A histidine at the start of a helix marks this site on YoeB, a putative mRNA interferase from Capnocytophaga. Beside it lie a short strand, a neighboring helix and the acidic end of the chain. The binder is a 122-residue nanobody, numbered sequentially rather than by an antibody scheme. Every structure and every verdict on binding here comes from computation, not from experiment.

The target sequence: MMEYTLKLSHIFEQQYIEHRNSGRTKVLEKINKLLLELSTSPRKGTGKPERLKDVDKIDLTLDPQEIHIWSRRITDEHRLVYRIYDEAQLIFVMLCWGHYTDLKKFYGFEFLFED

The starting nanobody: QVQLQESGGGLVQPGGSLRLSCAASGFTFRKYNMYWVRQAPEKGLEWVSTILESGRTKYYKDSVKGRFTVSRDNAKNTLYLQMNSLKPEDAAQYYCARFNIDINTGGLIDYRGQGTQVTVSS

In silico complex, binder last:
Amino acid sequence: MMEYTLKLSHIFEQQYIEHRNSGRTKVLEKINKLLLELSTSPRKGTGKPERLKDVDKIDLTLDPQEIHIWSRRITDEHRLVYRIYDEAQLIFVMLCWGHYTDLKKFYGFEFLFED
Amino acid sequence: QVQLQESGGGLVQPGGSLRLSCAASGFTFRKYNMYWVRQAPEKGLEWVSTILESGRTKYYKDSVKGRFTVSRDNAKNTLYLQMNSLKPEDAAQYYCARFNIDINTGGLIDYRGQGTQVTVSS
Repeated sequence: MMEYTLKLSHIFEQQYIEHRNSGRTKVLEKINKLLLELSTSPRKGTGKPERLKDVDKIDLTLDPQEIHIWSRRITDEHRLVYRIYDEAQLIFVMLCWGHYTDLKKFYGFEFLFED
Repeated sequence: QVQLQESGGGLVQPGGSLRLSCAASGFTFRKYNMYWVRQAPEKGLEWVSTILESGRTKYYKDSVKGRFTVSRDNAKNTLYLQMNSLKPEDAAQYYCARFNIDINTGGLIDYRGQGTQVTVSS
């Protein structure tokens, strides 16, 4: 059984706090269940997992064929967006608020999280 | 055992300075983004500052930008907040915080210490 380590973006952390501060307990419960699934099943599970092909090449500094960005539905209004690094056995959890429009916040973003 | 212990608070006059510290243990400090938050009496928890893992990227609430400086020493597992030009509205209990995923529940755990009190006398 392959297990992935989860790494959270600071944008995801801010969005998660906003859900908590607004009292969206059902949203948080769904996010938590999705995160648990990702560690063992990043491409299959609940929330209609979907690979985001050709969506604006969100990581513009990388070779496009190396990009494995996926989404899962949290609610009709919100998506969990994450990137899978199979060789590192790592999942970079990017977003949990709104649809894919916030992906632009990762333009020029360096790999794996740090300045 | 994840433990965070804040210190360095105290009483200061308006315009004065304080340096807060947060000692971390029980986890790999350098792998986590760290946060300073504060709570004044009868108010909710308010975000103050964020510092990313390496310490190079920092974010501040607008009202403290230019007056507060967050930093970290990953070798000593310590987070700092240098507070200059303190104002009465900065008086609060200050906490350092981190987030973590509880893999068994999938939940995000918000760890904070006991806090340290900052009082600004008029």

In the starting model, the nanobody's CDR1 hydrogen-bonds to target Lys7 and Glu13. CDR2 rests against target His10 and Glu114 and forms a salt bridge with Lys7, while CDR3 lays hydrophobic side chains over Leu6, Leu8, Tyr16 and Ile17. Each candidate is built from the best design so far, called the reference, and compared with it.

The first candidate, Arg56→Ile/Ile103→Leu, is computed to be about neutral. In CDR2, Arg56 only grazes target Glu114, and isoleucine finds no lasting contact. In CDR3, position 103 brushes target Leu36 with either side chain, and leucine also skims Ser39. Little is made or broken, and the starting design remains the reference.

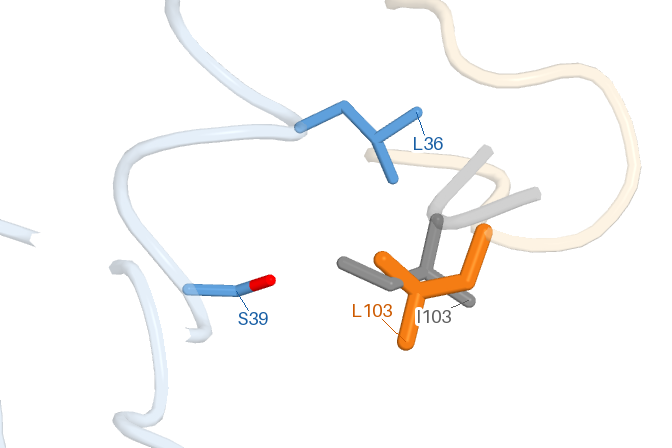
Ile103→Leu beside target Leu36 and Ser39, with the old side chain in gray, the new one in orange and target residues in blue. Throughout, dashed lines are the polar contacts of just the one model drawn; the text follows the consensus of the predictions, so the two can differ.

Asn100→Thr is predicted to strengthen binding. Neither side chain at this CDR3 position keeps contact with the target. Elsewhere, binder Ser54 loses a hydrogen bond to target Glu114, and binder Glu53 ends up near the like charge of target Asp115, so the contacts do not explain the gain. Branched threonine may help shape the loop. Thr100 is carried forward.

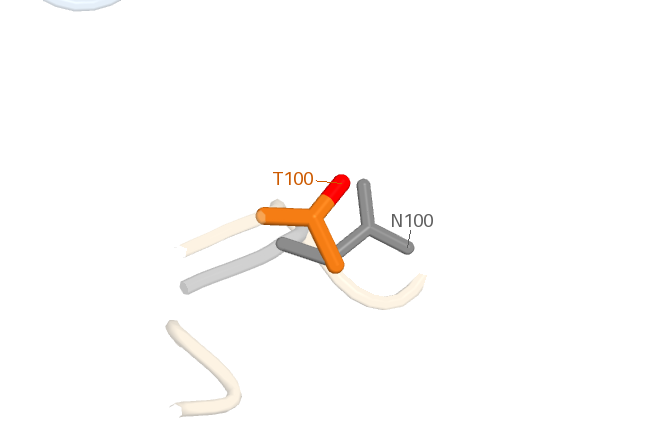
Asn100→Thr, with no target residue near enough to draw.

Phe99→Asp/Gly106→Asp, both in CDR3, is computed to be strongly unfavorable. In the reference, Phe99 lies against target Glu13 and Ile17, and Gly106 sits lightly by Asn32, Leu35 and Leu36. The candidate cannot be placed reliably on the target. Trading a ring for a negative charge beside Glu13 is a plausible cause, but either aspartate could be responsible, and both are dropped.

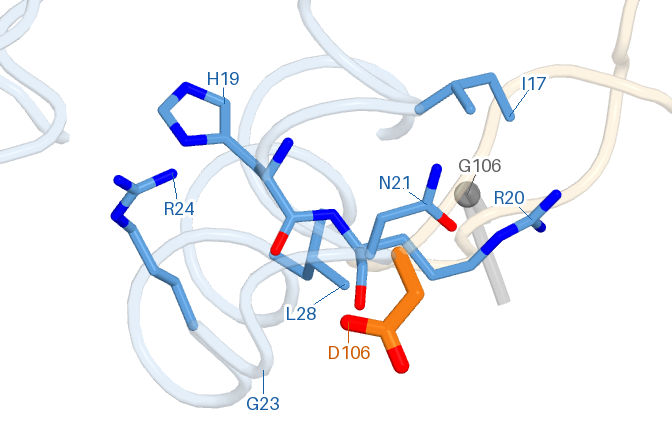
Gly106→Asp, laid onto the reference's pose, with target residues including Ile17, Arg20 and Arg24.

Glu53→His is predicted to weaken binding greatly. This CDR2 glutamate forms the salt bridge with target Lys7 and also leans on Asp115. Histidine would relieve the repulsion from Asp115, yet no dependable binding mode emerges, which suggests that the attraction to Lys7 matters more. Glu53 stays.

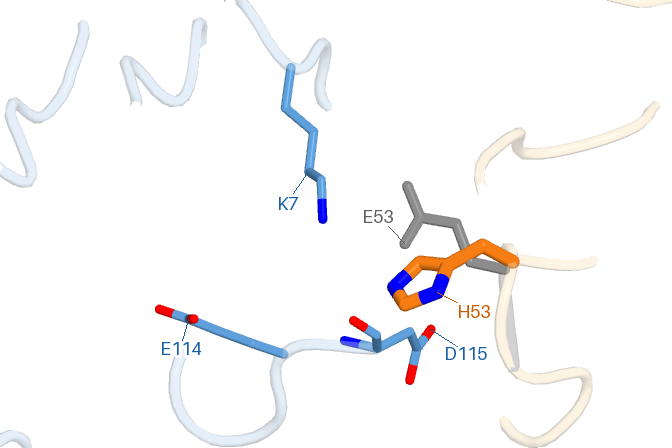
Glu53→His, overlaid on the reference's pose, with target Lys7, Glu114 and Asp115.

In CDR1, Asn33→Ser is computed to be highly unfavorable. Asn33 hydrogen-bonds to the backbone of target Leu8, and with serine the nanobody's placement becomes uncertain. Serine is also polar, but may be too short to fit this spot as the amide does. The edit is discarded.

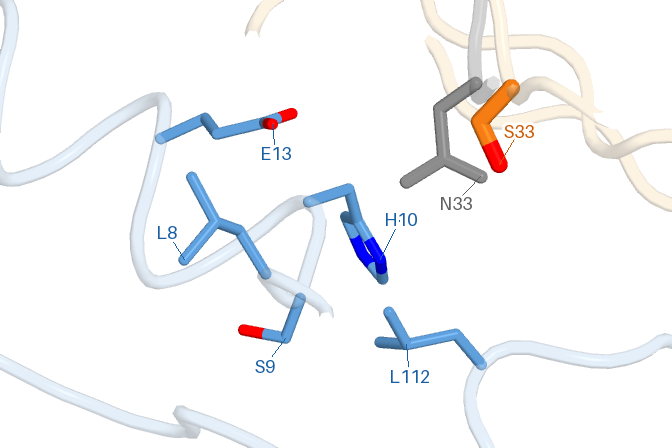
Asn33→Ser among target Leu8, Ser9, His10, Glu13 and Leu112.

The pair Glu53→Asp/Asp102→Val is predicted to weaken binding sharply. Aspartate keeps the charge at 53 but is one carbon shorter, perhaps too short to reach target Lys7. Asp102 in CDR3 hardly meets target Leu36, though it could support its own loop. With no trustworthy complex and two edits at once, the cause stays open, and neither is kept.

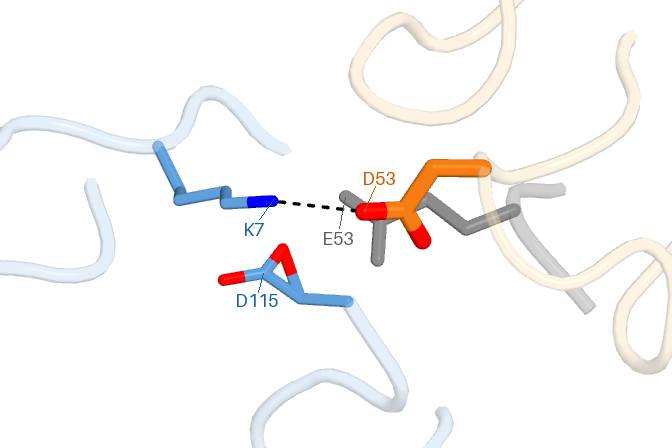
Glu53→Asp with target Lys7 and Asp115.

Ser54→Tyr, in CDR2, is computed to be favorable. Serine's hydrogen bonds to target Asp115 give way to a ring packed against that residue. Binder Glu53 no longer sits close to the charge of Asp115, and binder Leu108 gains contact with target Ile17, while binder Ile101 leaves target Leu6. Broader packing and less repulsion may outweigh the losses. This candidate becomes the reference.

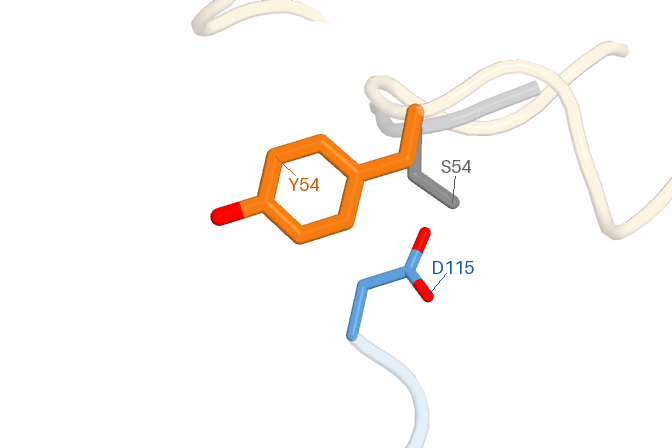
Ser54→Tyr next to target Asp115.

Phe99→Tyr/Ile103→Leu is predicted to strengthen binding. Tyrosine covers target Glu13 and Ile17 as phenylalanine does, and leucine, like isoleucine, only brushes target Leu36. A ring with a hydroxyl may suit this partly polar patch, but the contacts at these positions show no clear reason for the gain, and neither edit can be credited alone. Both join the reference.

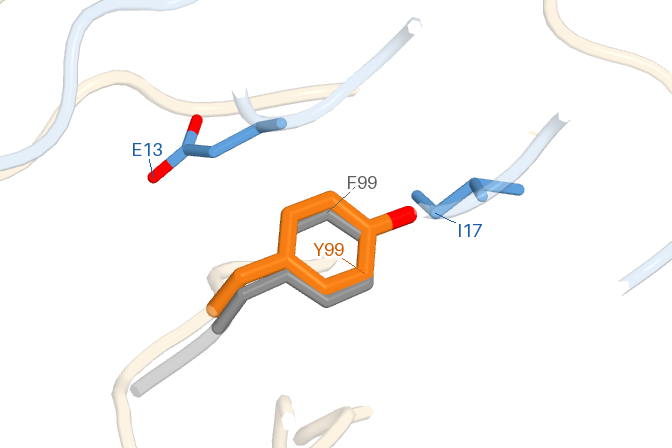
Phe99→Tyr with target Glu13 and Ile17.

Glu53→Ala/Tyr99→Phe is computed to be very unfavorable. Alanine cannot form the salt bridge to target Lys7, and the model settles on no reliable arrangement. Phenylalanine at 99 packs against target Glu13 and Ile17 in earlier references, so suspicion falls on the alanine, although this candidate does not separate the two. The reference is unchanged.

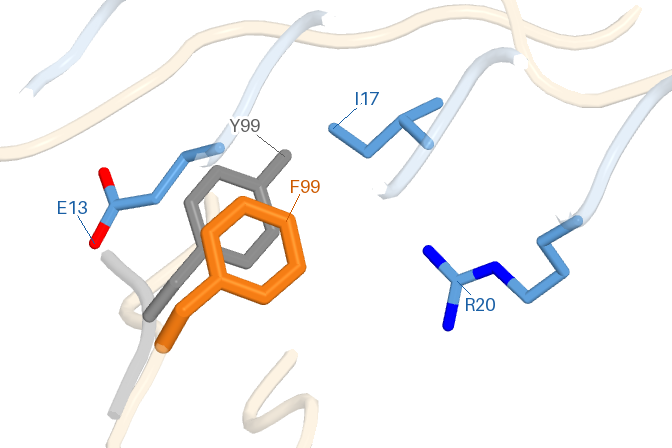
Tyr99→Phe with target Glu13, Ile17 and Arg20.

Asp110→Gly, near the end of CDR3, is predicted to weaken binding. The aspartate forms a salt bridge with target Arg20, whereas glycine makes no lasting contact. Binder Leu108 picks up a backbone hydrogen bond to Arg20 and packing against target Glu13, apparently too little to replace the charge pair. Asp110 is retained.

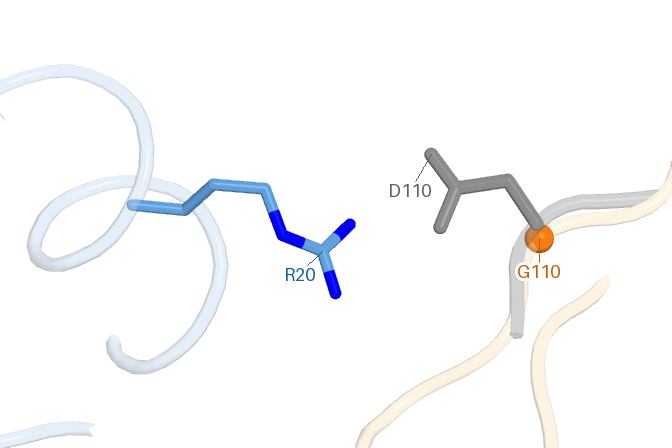
Asp110→Gly beside target Arg20.

Gly106→Met is computed to be unfavorable. Where glycine only skims the helix, methionine lies against target Asn32 and makes a backbone hydrogen bond to it, and binder Leu103 settles onto target Leu35 and Leu36. Across the interface, however, binder Tyr54, Gly55 and Thr57 lose the backbone hydrogen bonds they make to target Asp115 in the reference. Added bulk in CDR3 may shift the nanobody at the expense of CDR2, and the glycine stays.

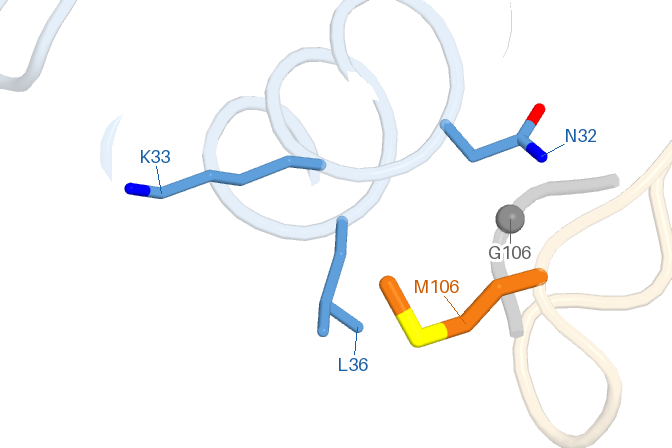
Gly106→Met with target Asn32, Lys33 and Leu36.

Glu53→His, now tried with Tyr54, Tyr99 and Leu103 in place, is predicted to weaken binding severely. A mostly neutral imidazole cannot stand in for the carboxylate paired with target Lys7, and the candidate has no convincing placement. The edits adopted in between do not seem to make that salt bridge dispensable, and histidine is rejected.

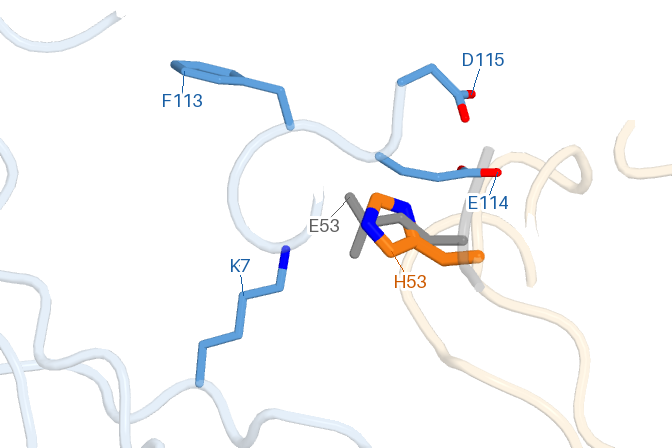
Glu53→His with target Lys7, Phe113, Glu114 and Asp115.

Asn33→Pro is computed to be strongly unfavorable. In this reference Asn33 makes only glancing contact with target Leu8, Ser9, His10 and Glu13, which hardly explains why the complex becomes uncertain. Proline removes the side-chain amide and restricts the backbone, so it may distort CDR1. It is not adopted.

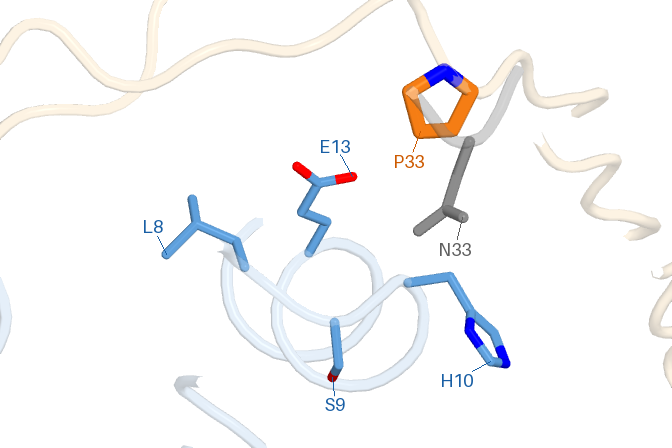
Asn33→Pro near target Leu8, Ser9, His10 and Glu13.

The combination Asn33→Gln/Glu53→Arg is predicted to weaken binding by a wide margin. Glutamine lengthens the amide side chain in what may be a snug space, and arginine puts a positive charge where glutamate pairs with target Lys7. Either could account for the lack of a credible bound model, and both are set aside.

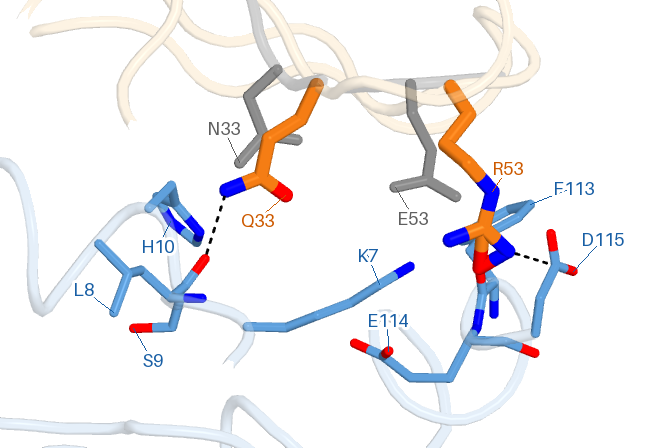
Asn33→Gln/Glu53→Arg with target residues including Lys7, Leu8, His10 and Asp115.

Asp110→Tyr is computed to be highly unfavorable. The salt bridge to target Arg20 disappears and the ring finds no steady partner, although binder Tyr54 gains contact with target Glu114. Glycine and tyrosine both forfeit the charge, and tyrosine's larger penalty may reflect the added difficulty of housing its bulk. The reference keeps its aspartate.

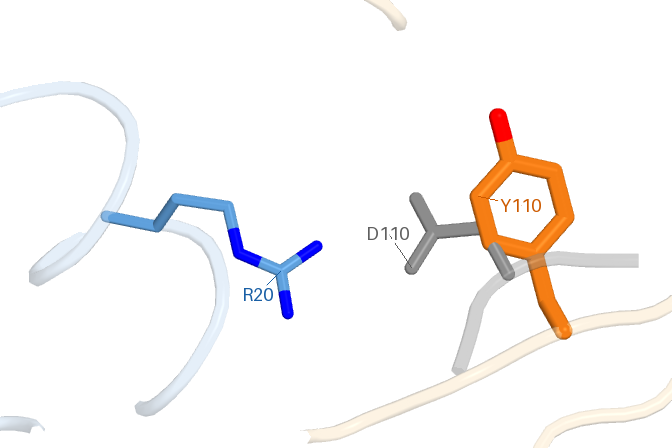
Asp110→Tyr beside target Arg20.

In CDR2, Leu52→Tyr is predicted to weaken binding greatly. Leucine touches target His10, Glu114 and Asp115 together. Tyrosine engages only His10, packing against it and hydrogen-bonding to its backbone. Binder Trp47 and Thr50 also close in on that histidine, but binder Tyr54 loses its backbone hydrogen bond to Asp115. Extra contact with His10 seems a poor trade for the hold on the target's tail, and Leu52 remains.

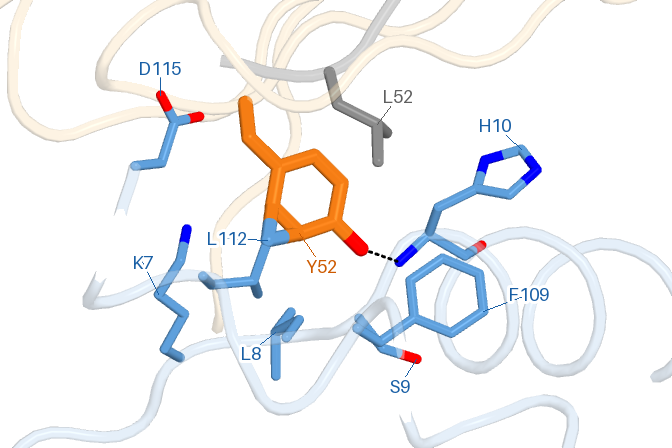
Leu52→Tyr with target residues including Lys7, His10, Leu112 and Asp115.

The best design overall carries Ser54→Tyr/Phe99→Tyr/Asn100→Thr/Ile103→Leu. Together these edits are predicted to strengthen binding greatly over the start, and the interface is modelled with confidence.

Its sequence: QVQLQESGGGLVQPGGSLRLSCAASGFTFRKYNMYWVRQAPEKGLEWVSTILEYGRTKYYKDSVKGRFTVSRDNAKNTLYLQMNSLKPEDAAQYYCARYTIDLNTGGLIDYRGQGTQVTVSS

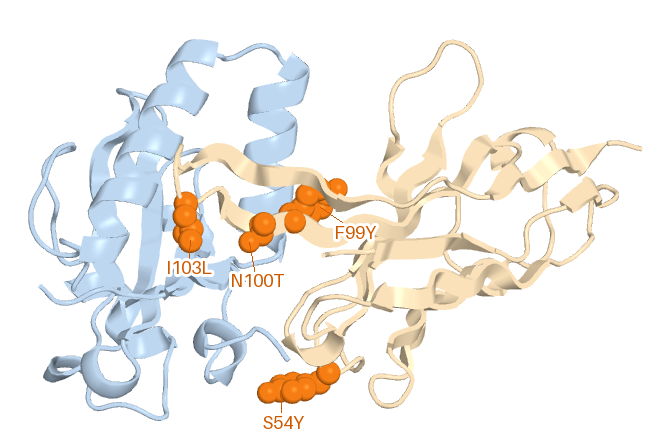
The whole final complex, with the target in pale blue, the nanobody in pale orange and the side chains that differ from the start as orange spheres.

Against this target, the predictions favor a binder with two well-placed acids: glutamate at 53 for target Lys7 and aspartate at 110 for target Arg20. They also favor a CDR2 that holds the target's tail, with leucine at 52 spanning His10, Glu114 and Asp115, tyrosine at 54 lying against Asp115, and the backbone of binder residues 54 to 57 hydrogen-bonding to it.

Along the target's helices and strand, the preferred binder offers aromatic and aliphatic side chains. Its Tyr35 hydrogen-bonds to target Glu13, its Tyr99 covers Glu13 and Ile17, its Ile101 meets Leu8 and Leu35, and its Leu108 rests on Tyr16 and Ile17. Asparagine at 33 and threonine at 100 are favored despite little or no direct contact, possibly for the sake of loop shape.

The predictions argue against replacing either acid or Asn33, against putting aspartates at 99 and 106 together, and against bulkier residues such as tyrosine at 52 or methionine at 106. New contacts in one place appear not to pay when they loosen the hold of CDR2 on target Asp115.